The target is a phasin domain-containing protein from Pseudomonadota, or possibly one domain of it: MTDFAPVQEKLTAIMTAHTDYAKGSFEANKQYFAKLATLKTPDEAIQLTTDHMKSARETFVAEAKKIGELYKTFLHGSLTF

The starting binder is a nanobody: QVQLVETGGGLVQAGGSLRLSCAASGSTSSFYSMGWFRQAPGKEREFVATISRYTGSTYYADSVKGRFTISRDNGKNMVYLQMHSLKPEDTAIYYCAADYLNYADKARFVDYWGQGTQVTVSS

In silico complex, binder last:
């Protein structure tokens, strides 16, 4: 069963998820480089970079899973009309 | 513009409980780290607790372990601090903290601060 309003809702959720990930990644990178510029020791820089890479990887994996589930929900609903 | 607004502070007797809430607005994406710091009169702002967005991993200052619980509602950009077994030493202004990175346990690396909410524990 396909109702146009639920299709628009699901497409909006997919678009929002992509936009949210892009904005969050941009802000995380901006803050990373701003903080990096204030450091005085190599050990601090290594720690900051390692933490950034870890959080960026966790964010990517989690957002990819979320977006994938939104696409599955959209396709499942569209195929059952 | 990002704003963090704390609620739930107040006066409570020693041994009592309080729940603090923090709502984030002005951002269309969730922060990676959200958490709490506190500042007692004449002291530096100190870390209390933090929680990560995706794994829900929590980290607590030793002084509050076992008594405080941090939790998070990513859908509403909310973070909560449930405080039990409160002591007069817990008296402070409690600040919500948010960070797009994995370092909210260090005050100098916090991206955004709330205005603070007073918690007073009487003996």
């Amino acid at each position: 069963m396909t109702d146009f309003a639920p299709v628009q809702e699901k497409l909006t959720a997919i678009m929002t998820a992509h936009t949210d990930y892009a904005k969050g990644s941009f802000e995380a990178n901006k803050q990373y480089f701003a903080k990096l510029a204030t450091l005085k020791t190599p050990d601090e820089a290594i720690q900051l970079t390692t933490d950034h890479m870890k959080s960026a990887r966790e964010t990517f994996v989690a957002e990819a899973k979320k977006i994938g589930e939104l696409y599955k929900t959209f396709l499942h609903g569209s195929l059952t009309f | 513009q990002v704003q963090l607004v704390e609620t739930g502070g107040g006066l409570v007797q020693a041994g009592g409980s309080l729940r603090l809430s923090c709502a984030a607005s002005g951002s269309t994406s969730s922060f990676y780290s959200m958490g709490w710091f506190r500042q007692a009169p004449g002291k530096e702002r100190e870390f209390v607790a933090t929680i990560s967005r995706y794994t829900g991993s929590t980290y607590y200052a030793d002084s509050v372990k076992g008594r405080f619980t941090i939790s998070r509602d990513n859908g509403k950009n909310m973070v909560y601090l449930q405080m039990h077994s409160l002591k007069p030493e817990d008296t402070a202004i409690y600040y919500c903290a948010a960070d797009y990175l994995n370092y909210a346990d260090k005050a100098r690396f916090v991206d955004y601060w709330g205005q603070g909410t007073q918690v007073t524990v009487s003996s």

The site is almost entirely helical. It mixes acidic target residues (D20, E27, E44, D51, E58, E63) with lysines (K23, K35, K54) and nonpolar ones (A28, L48, A62). Numbering runs sequentially along each chain, not by an antibody scheme.

All structures and effects here are computed predictions, not measurements. Each design makes swaps in the incumbent, the best binder so far. At first that is the starting nanobody, which the model cannot place reliably on the target.

## Positions 100 and 103

Consider Y100→R/Y103→K. Does it raise, lower, or preserve predicted binding? It lowers it. Two CDR3 aromatic rings give way to flexible positive side chains. Neither version has a dependable pose, so contacts cannot explain the drop.

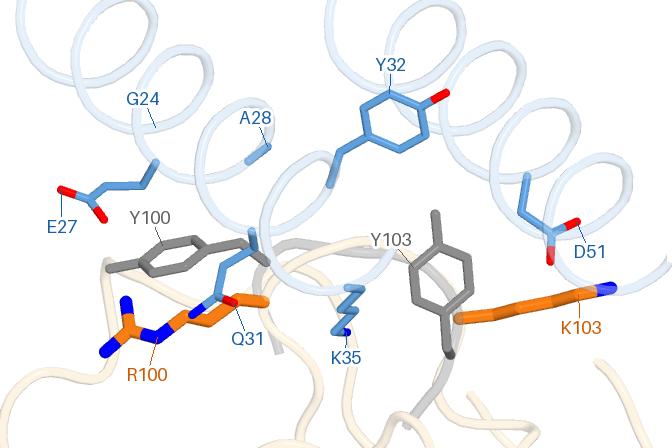
Y100→R/Y103→K with target E27, Q31, K35 and D51, showing old side chains in gray, new ones in orange and target residues in blue. Here and below, any dashes link polar atoms that lie close in one sampled model; only those that persist from model to model count as bonds in the text.

## Positions 103 and 111

Could you check whether Y103→R/D111→G gives the target a stronger predicted partner? No, a weaker one. Adding an arginine and removing an aspartate makes CDR3 more positive, but the binder still does not settle, despite the site's many acids.

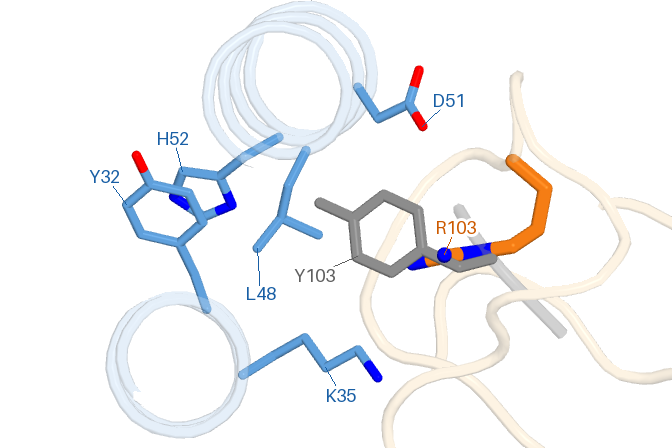
Y103→R with target K35, L48, D51 and H52.

## Positions 29 and 108

Is S29→R/R108→E harmful or helpful to the modelled complex? Harmful. CDR1 gains a positive charge while one in CDR3 is reversed. The placement stays uncertain, and the loss cannot be traced to either swap.

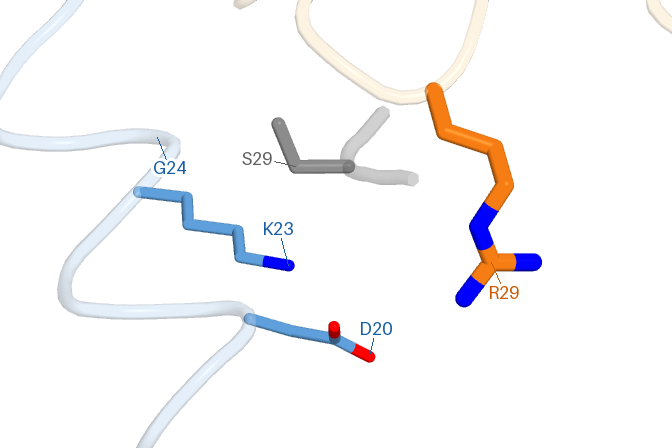
S29→R with target D20, K23 and G24.

## Positions 28 and 54

How is T28→K/Y54→K predicted to fare against the incumbent? About equally. The new CDR2 lysine rests against target T59 and forms a salt bridge with target E63, while the CDR1 lysine finds no lasting partner. That charge pair brings no clear gain, so the starting nanobody stays.

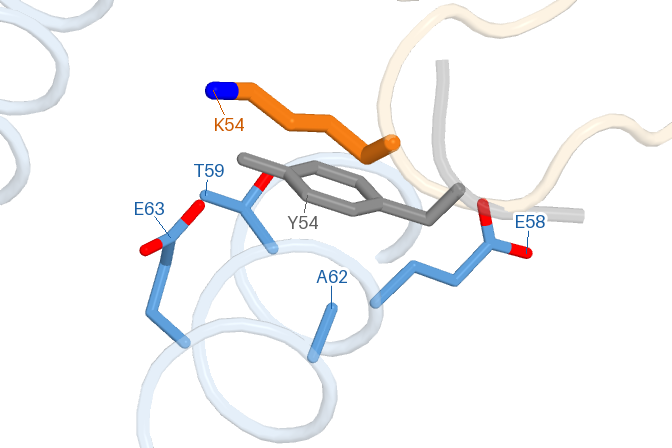
Y54→K with target E58, T59, A62 and E63.

## Positions 100 and 111

Determine whether predicted binding rises after Y100→L/D111→S. No, it falls. CDR3 gives up a ring and a negative charge, and there is still no reliable pose to show why that matters.

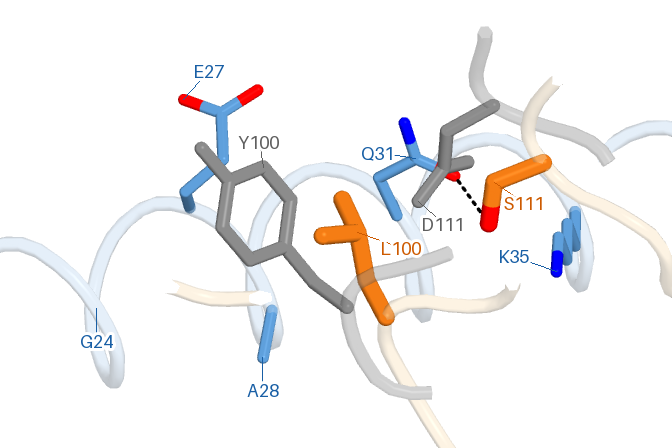
Y100→L/D111→S with target E27, A28, Q31 and K35.

## Positions 31 and 101

Is F31→Y/L101→E expected to gain or lose affinity? It gains a great deal and becomes the incumbent. A defined pose now appears. In CDR1, Y31 lies against target D20, G24, T59 and E63, with hydrogen bonds to E63 and the backbone of target Y21. In CDR3, E101 forms a salt bridge with target K35, hydrogen-bonds to H52 and touches L48 and D51, while its backbone bonds to target S55.

Tyrosine adds a hydroxyl that phenylalanine lacks, and glutamate offers a charge that leucine cannot. Both plausibly help fix the binder in place, though their shares are unknown.

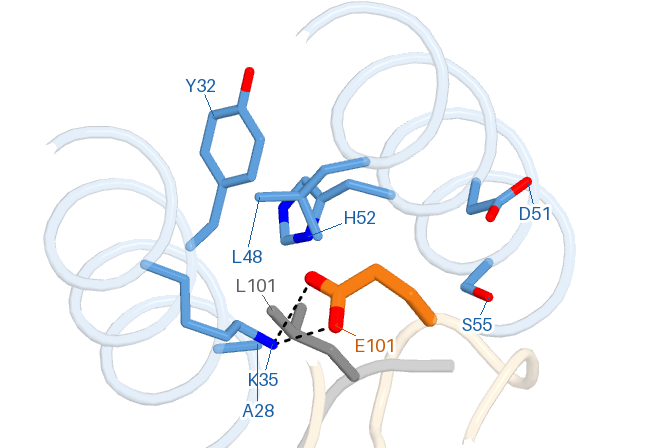
L101→E with target K35, L48, H52 and S55.

## Positions 32 and 103

Consider Y32→K/Y103→L. Does predicted binding rise, fall, or hold? It falls sharply, and the pose dissolves. Binder Y32 only grazes target E27 and A28 in the incumbent, and Y103 leans on target D51. Such light contacts hardly explain so large a loss. The swaps may disturb the loops themselves.

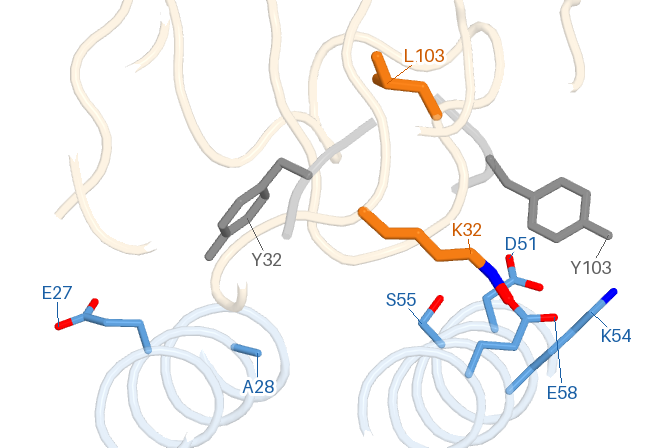
Y32→K/Y103→L with target E27, A28, D51 and K54.

## Positions 32 and 54

Would you check whether Y32→V/Y54→F makes a stronger partner in the model? No, a weaker one. V32 makes no stable contact. F54 still lies against target E58 and T59 but, lacking a hydroxyl, loses the hydrogen bond to T59.

Binder S27 and T28 also lose their bonds to target K23 and E27, and Y100 moves from target H52 toward E27 and Q31. The missing bonds may contribute, but neither swap is isolated.

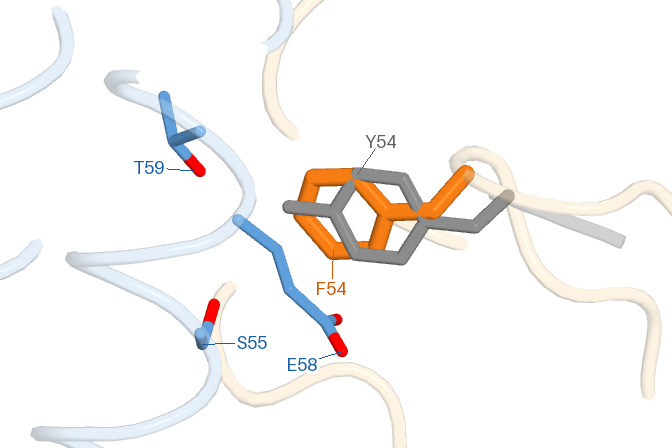
Y54→F with target S55, E58 and T59.

## Positions 110 and 112

Does V110→S/Y112→G harm or help the predicted complex? It harms it badly, leaving no clear pose. In the incumbent, V110 just brushes target K35, while Y112 rests on target E27 and hydrogen-bonds to it. Glycine removes that side chain and may also loosen the base of CDR3.

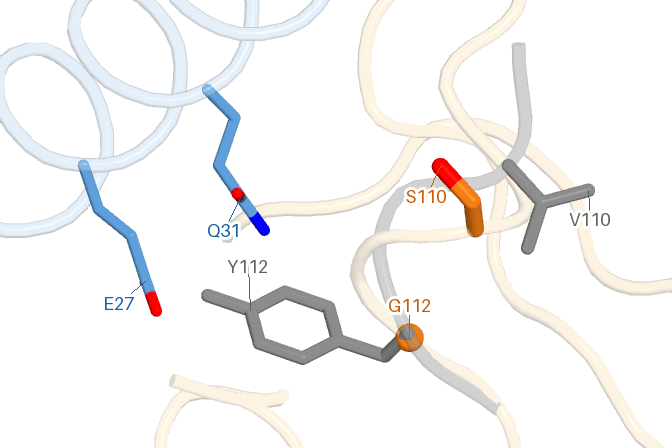
Y112→G/V110→S laid onto the earlier design's pose, with target E27 and Q31.

## Positions 100 and 109

How does Y100→T/F109→G fare in the prediction? Far worse. The incumbent's Y100 covers target A28, H52, S55 and A56, and F109 covers target Q47 and L48. Their backbones bond to target S55 and K35, respectively. Threonine and glycine cannot fill the space of two rings, which probably explains why the binder loses its footing.

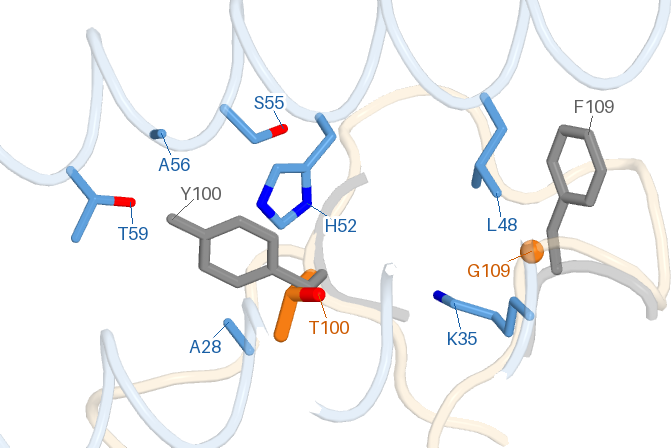
Y100→T/F109→G laid onto the earlier design's pose, with target A28, L48, H52 and S55.

## Positions 31 and 101 again

Determine whether computed binding rises after Y31→I/E101→L. No, it falls steeply, and no trustworthy pose remains. Neither nonpolar side chain can replace Y31's hydrogen bonds to target Y21 and E63, or E101's pairing with target K35 and H52. This supports the importance of the pair without separating them.

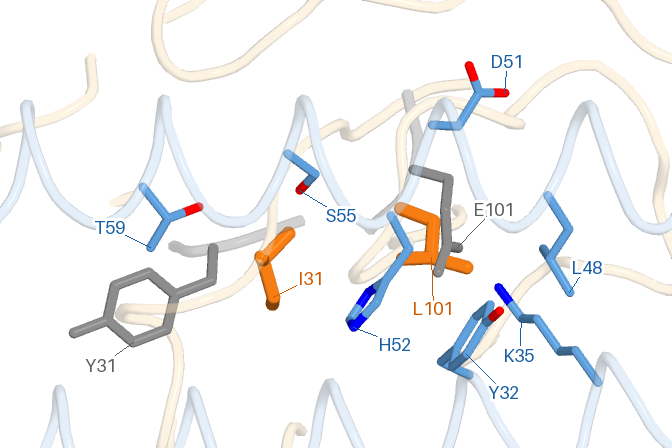
E101→L/Y31→I with target K35, H52, S55 and T59.

## Positions 99 and 102

Does D99→T/N102→S gain or lose predicted affinity? It gains, and both swaps are carried forward. D99 and N102 only skim target K35 and S55. Afterward, T99 has no consistent contact, and the backbone bond to target S55 passes from E101 to S102.

Binder Y103 gains packing and a hydrogen bond with target K54, and binder K106 bonds to target Q47. The benefit may come from CDR3 settling differently.

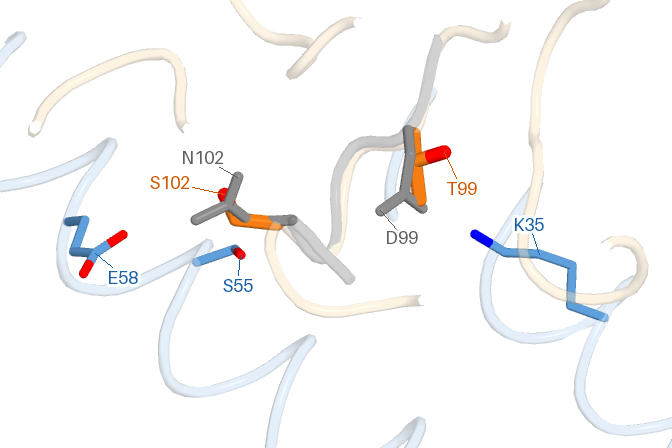
N102→S/D99→T with target K35, S55 and E58.

## Positions 99 and 101

Consider T99→G/E101→Y. Does it raise, lower, or preserve modelled binding? It lowers it greatly, and the pose is lost. T99 has no regular target partner to lose, but E101 engages target K35, L48, D51 and H52. Tyrosine is bulkier and cannot form the salt bridge. That is a likely cause, although glycine may also make the loop too flexible.

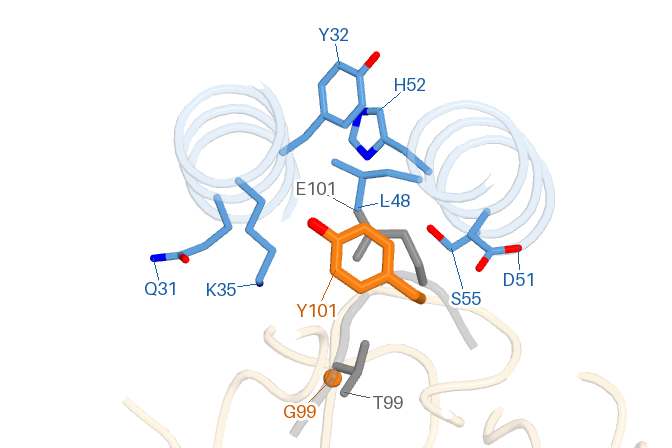
E101→Y/T99→G with target K35, L48, D51 and H52.

## Positions 31 and 102

Can you tell whether Y31→I/S102→R gives the target a stronger predicted partner? No, a much weaker one. I31 keeps none of the tyrosine's contacts with target D20, Y21, G24, T59 and E63. R102 forms a salt bridge with target E58 but sits close to the like charge of target K54.

The binder shifts, with S29 and S30 finding new contacts as Q1 and T28 lose theirs. Both the missing tyrosine and the repulsion could be responsible.

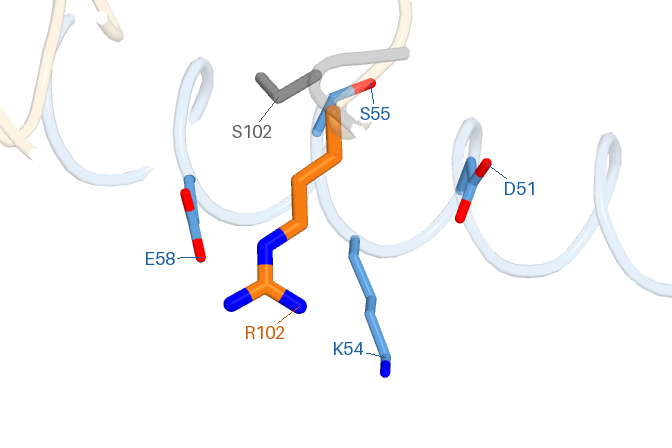
S102→R with target D51, K54, S55 and E58.

## Positions 32 and 52

Is Y32→M/S52→N harmful or helpful to the computed complex? Helpful, and this design becomes the incumbent. M32 gives up the tyrosine's faint touch on target E27 and A28. In CDR2, N52 hydrogen-bonds to target E58, where the shorter serine has no steady partner.

Binder Y100 moves from target H52 to E27 and Q31, E101 gains a bond to that histidine's backbone, and Q1 and T28 lose bonds to target E27. The asparagine's reach is a plausible advantage, but methionine may contribute indirectly.

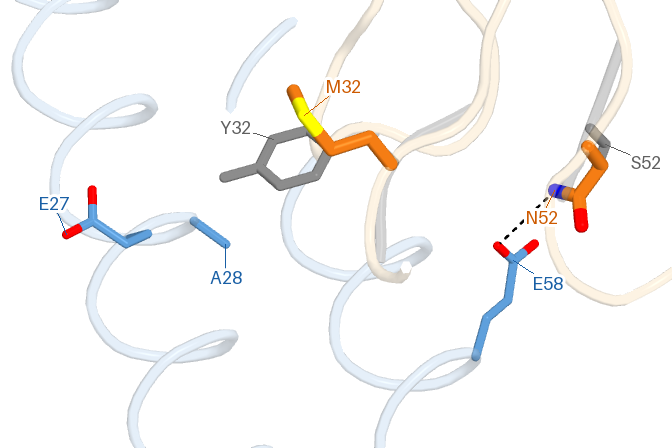
Y32→M/S52→N with target E27, A28 and E58.

## Positions 100 and 109 again

How does Y100→Q/F109→L compare with the incumbent in predicted binding? It fares far worse, with no settled pose. The swaps remove Y100's ring from target E27, A28 and Q31, and F109's from target Q47 and L48. Even medium-sized replacements fall short, suggesting that at least one position needs a broad aromatic face.

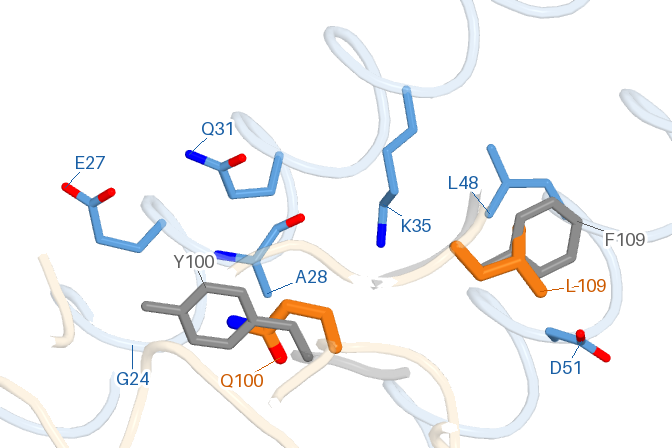
Y100→Q/F109→L laid onto the earlier design's pose, with target E27, A28, Q31 and L48.

## What the predictions favor

The best design carries F31→Y/Y32→M/S52→N/D99→T/L101→E/N102→S: QVQLVETGGGLVQAGGSLRLSCAASGSTSSYMSMGWFRQAPGKEREFVATINRYTGSTYYADSVKGRFTISRDNGKNMVYLQMHSLKPEDTAIYYCAATYESYADKARFVDYWGQGTQVTVSS

It is predicted to bind far better than the start, though confidence in its interface is only moderate.

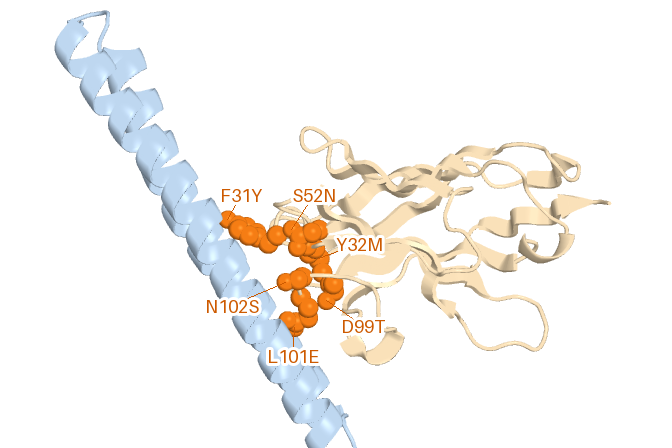
The whole final complex, with the target pale blue, the binder pale orange and side chains changed from the start as orange spheres.

Since every swap came paired, these preferences are inferences. The predictions favor a tyrosine at binder position 31, bonding to target E63 and the D20 and Y21 backbone, together with a glutamate at 101 facing target K35 and H52. They favor aromatic rings at 100, over target E27, A28 and Q31, and at 109, over target Q47 and L48.

Around target S55, E58 and T59, they favor hydrogen-bonding side chains, here the binder's N52, R53 and S102, with Y54 packed alongside. Binder R108 and D111 add salt bridges to target E44 and K35.

Avoid isoleucine at 31, leucine or tyrosine at 101, and removing the rings at 100 and 109. Be wary of glycine swaps in CDR3 and of a positive charge beside target K54. No design that adds lysine or arginine improves predicted binding, however inviting the site's acids look.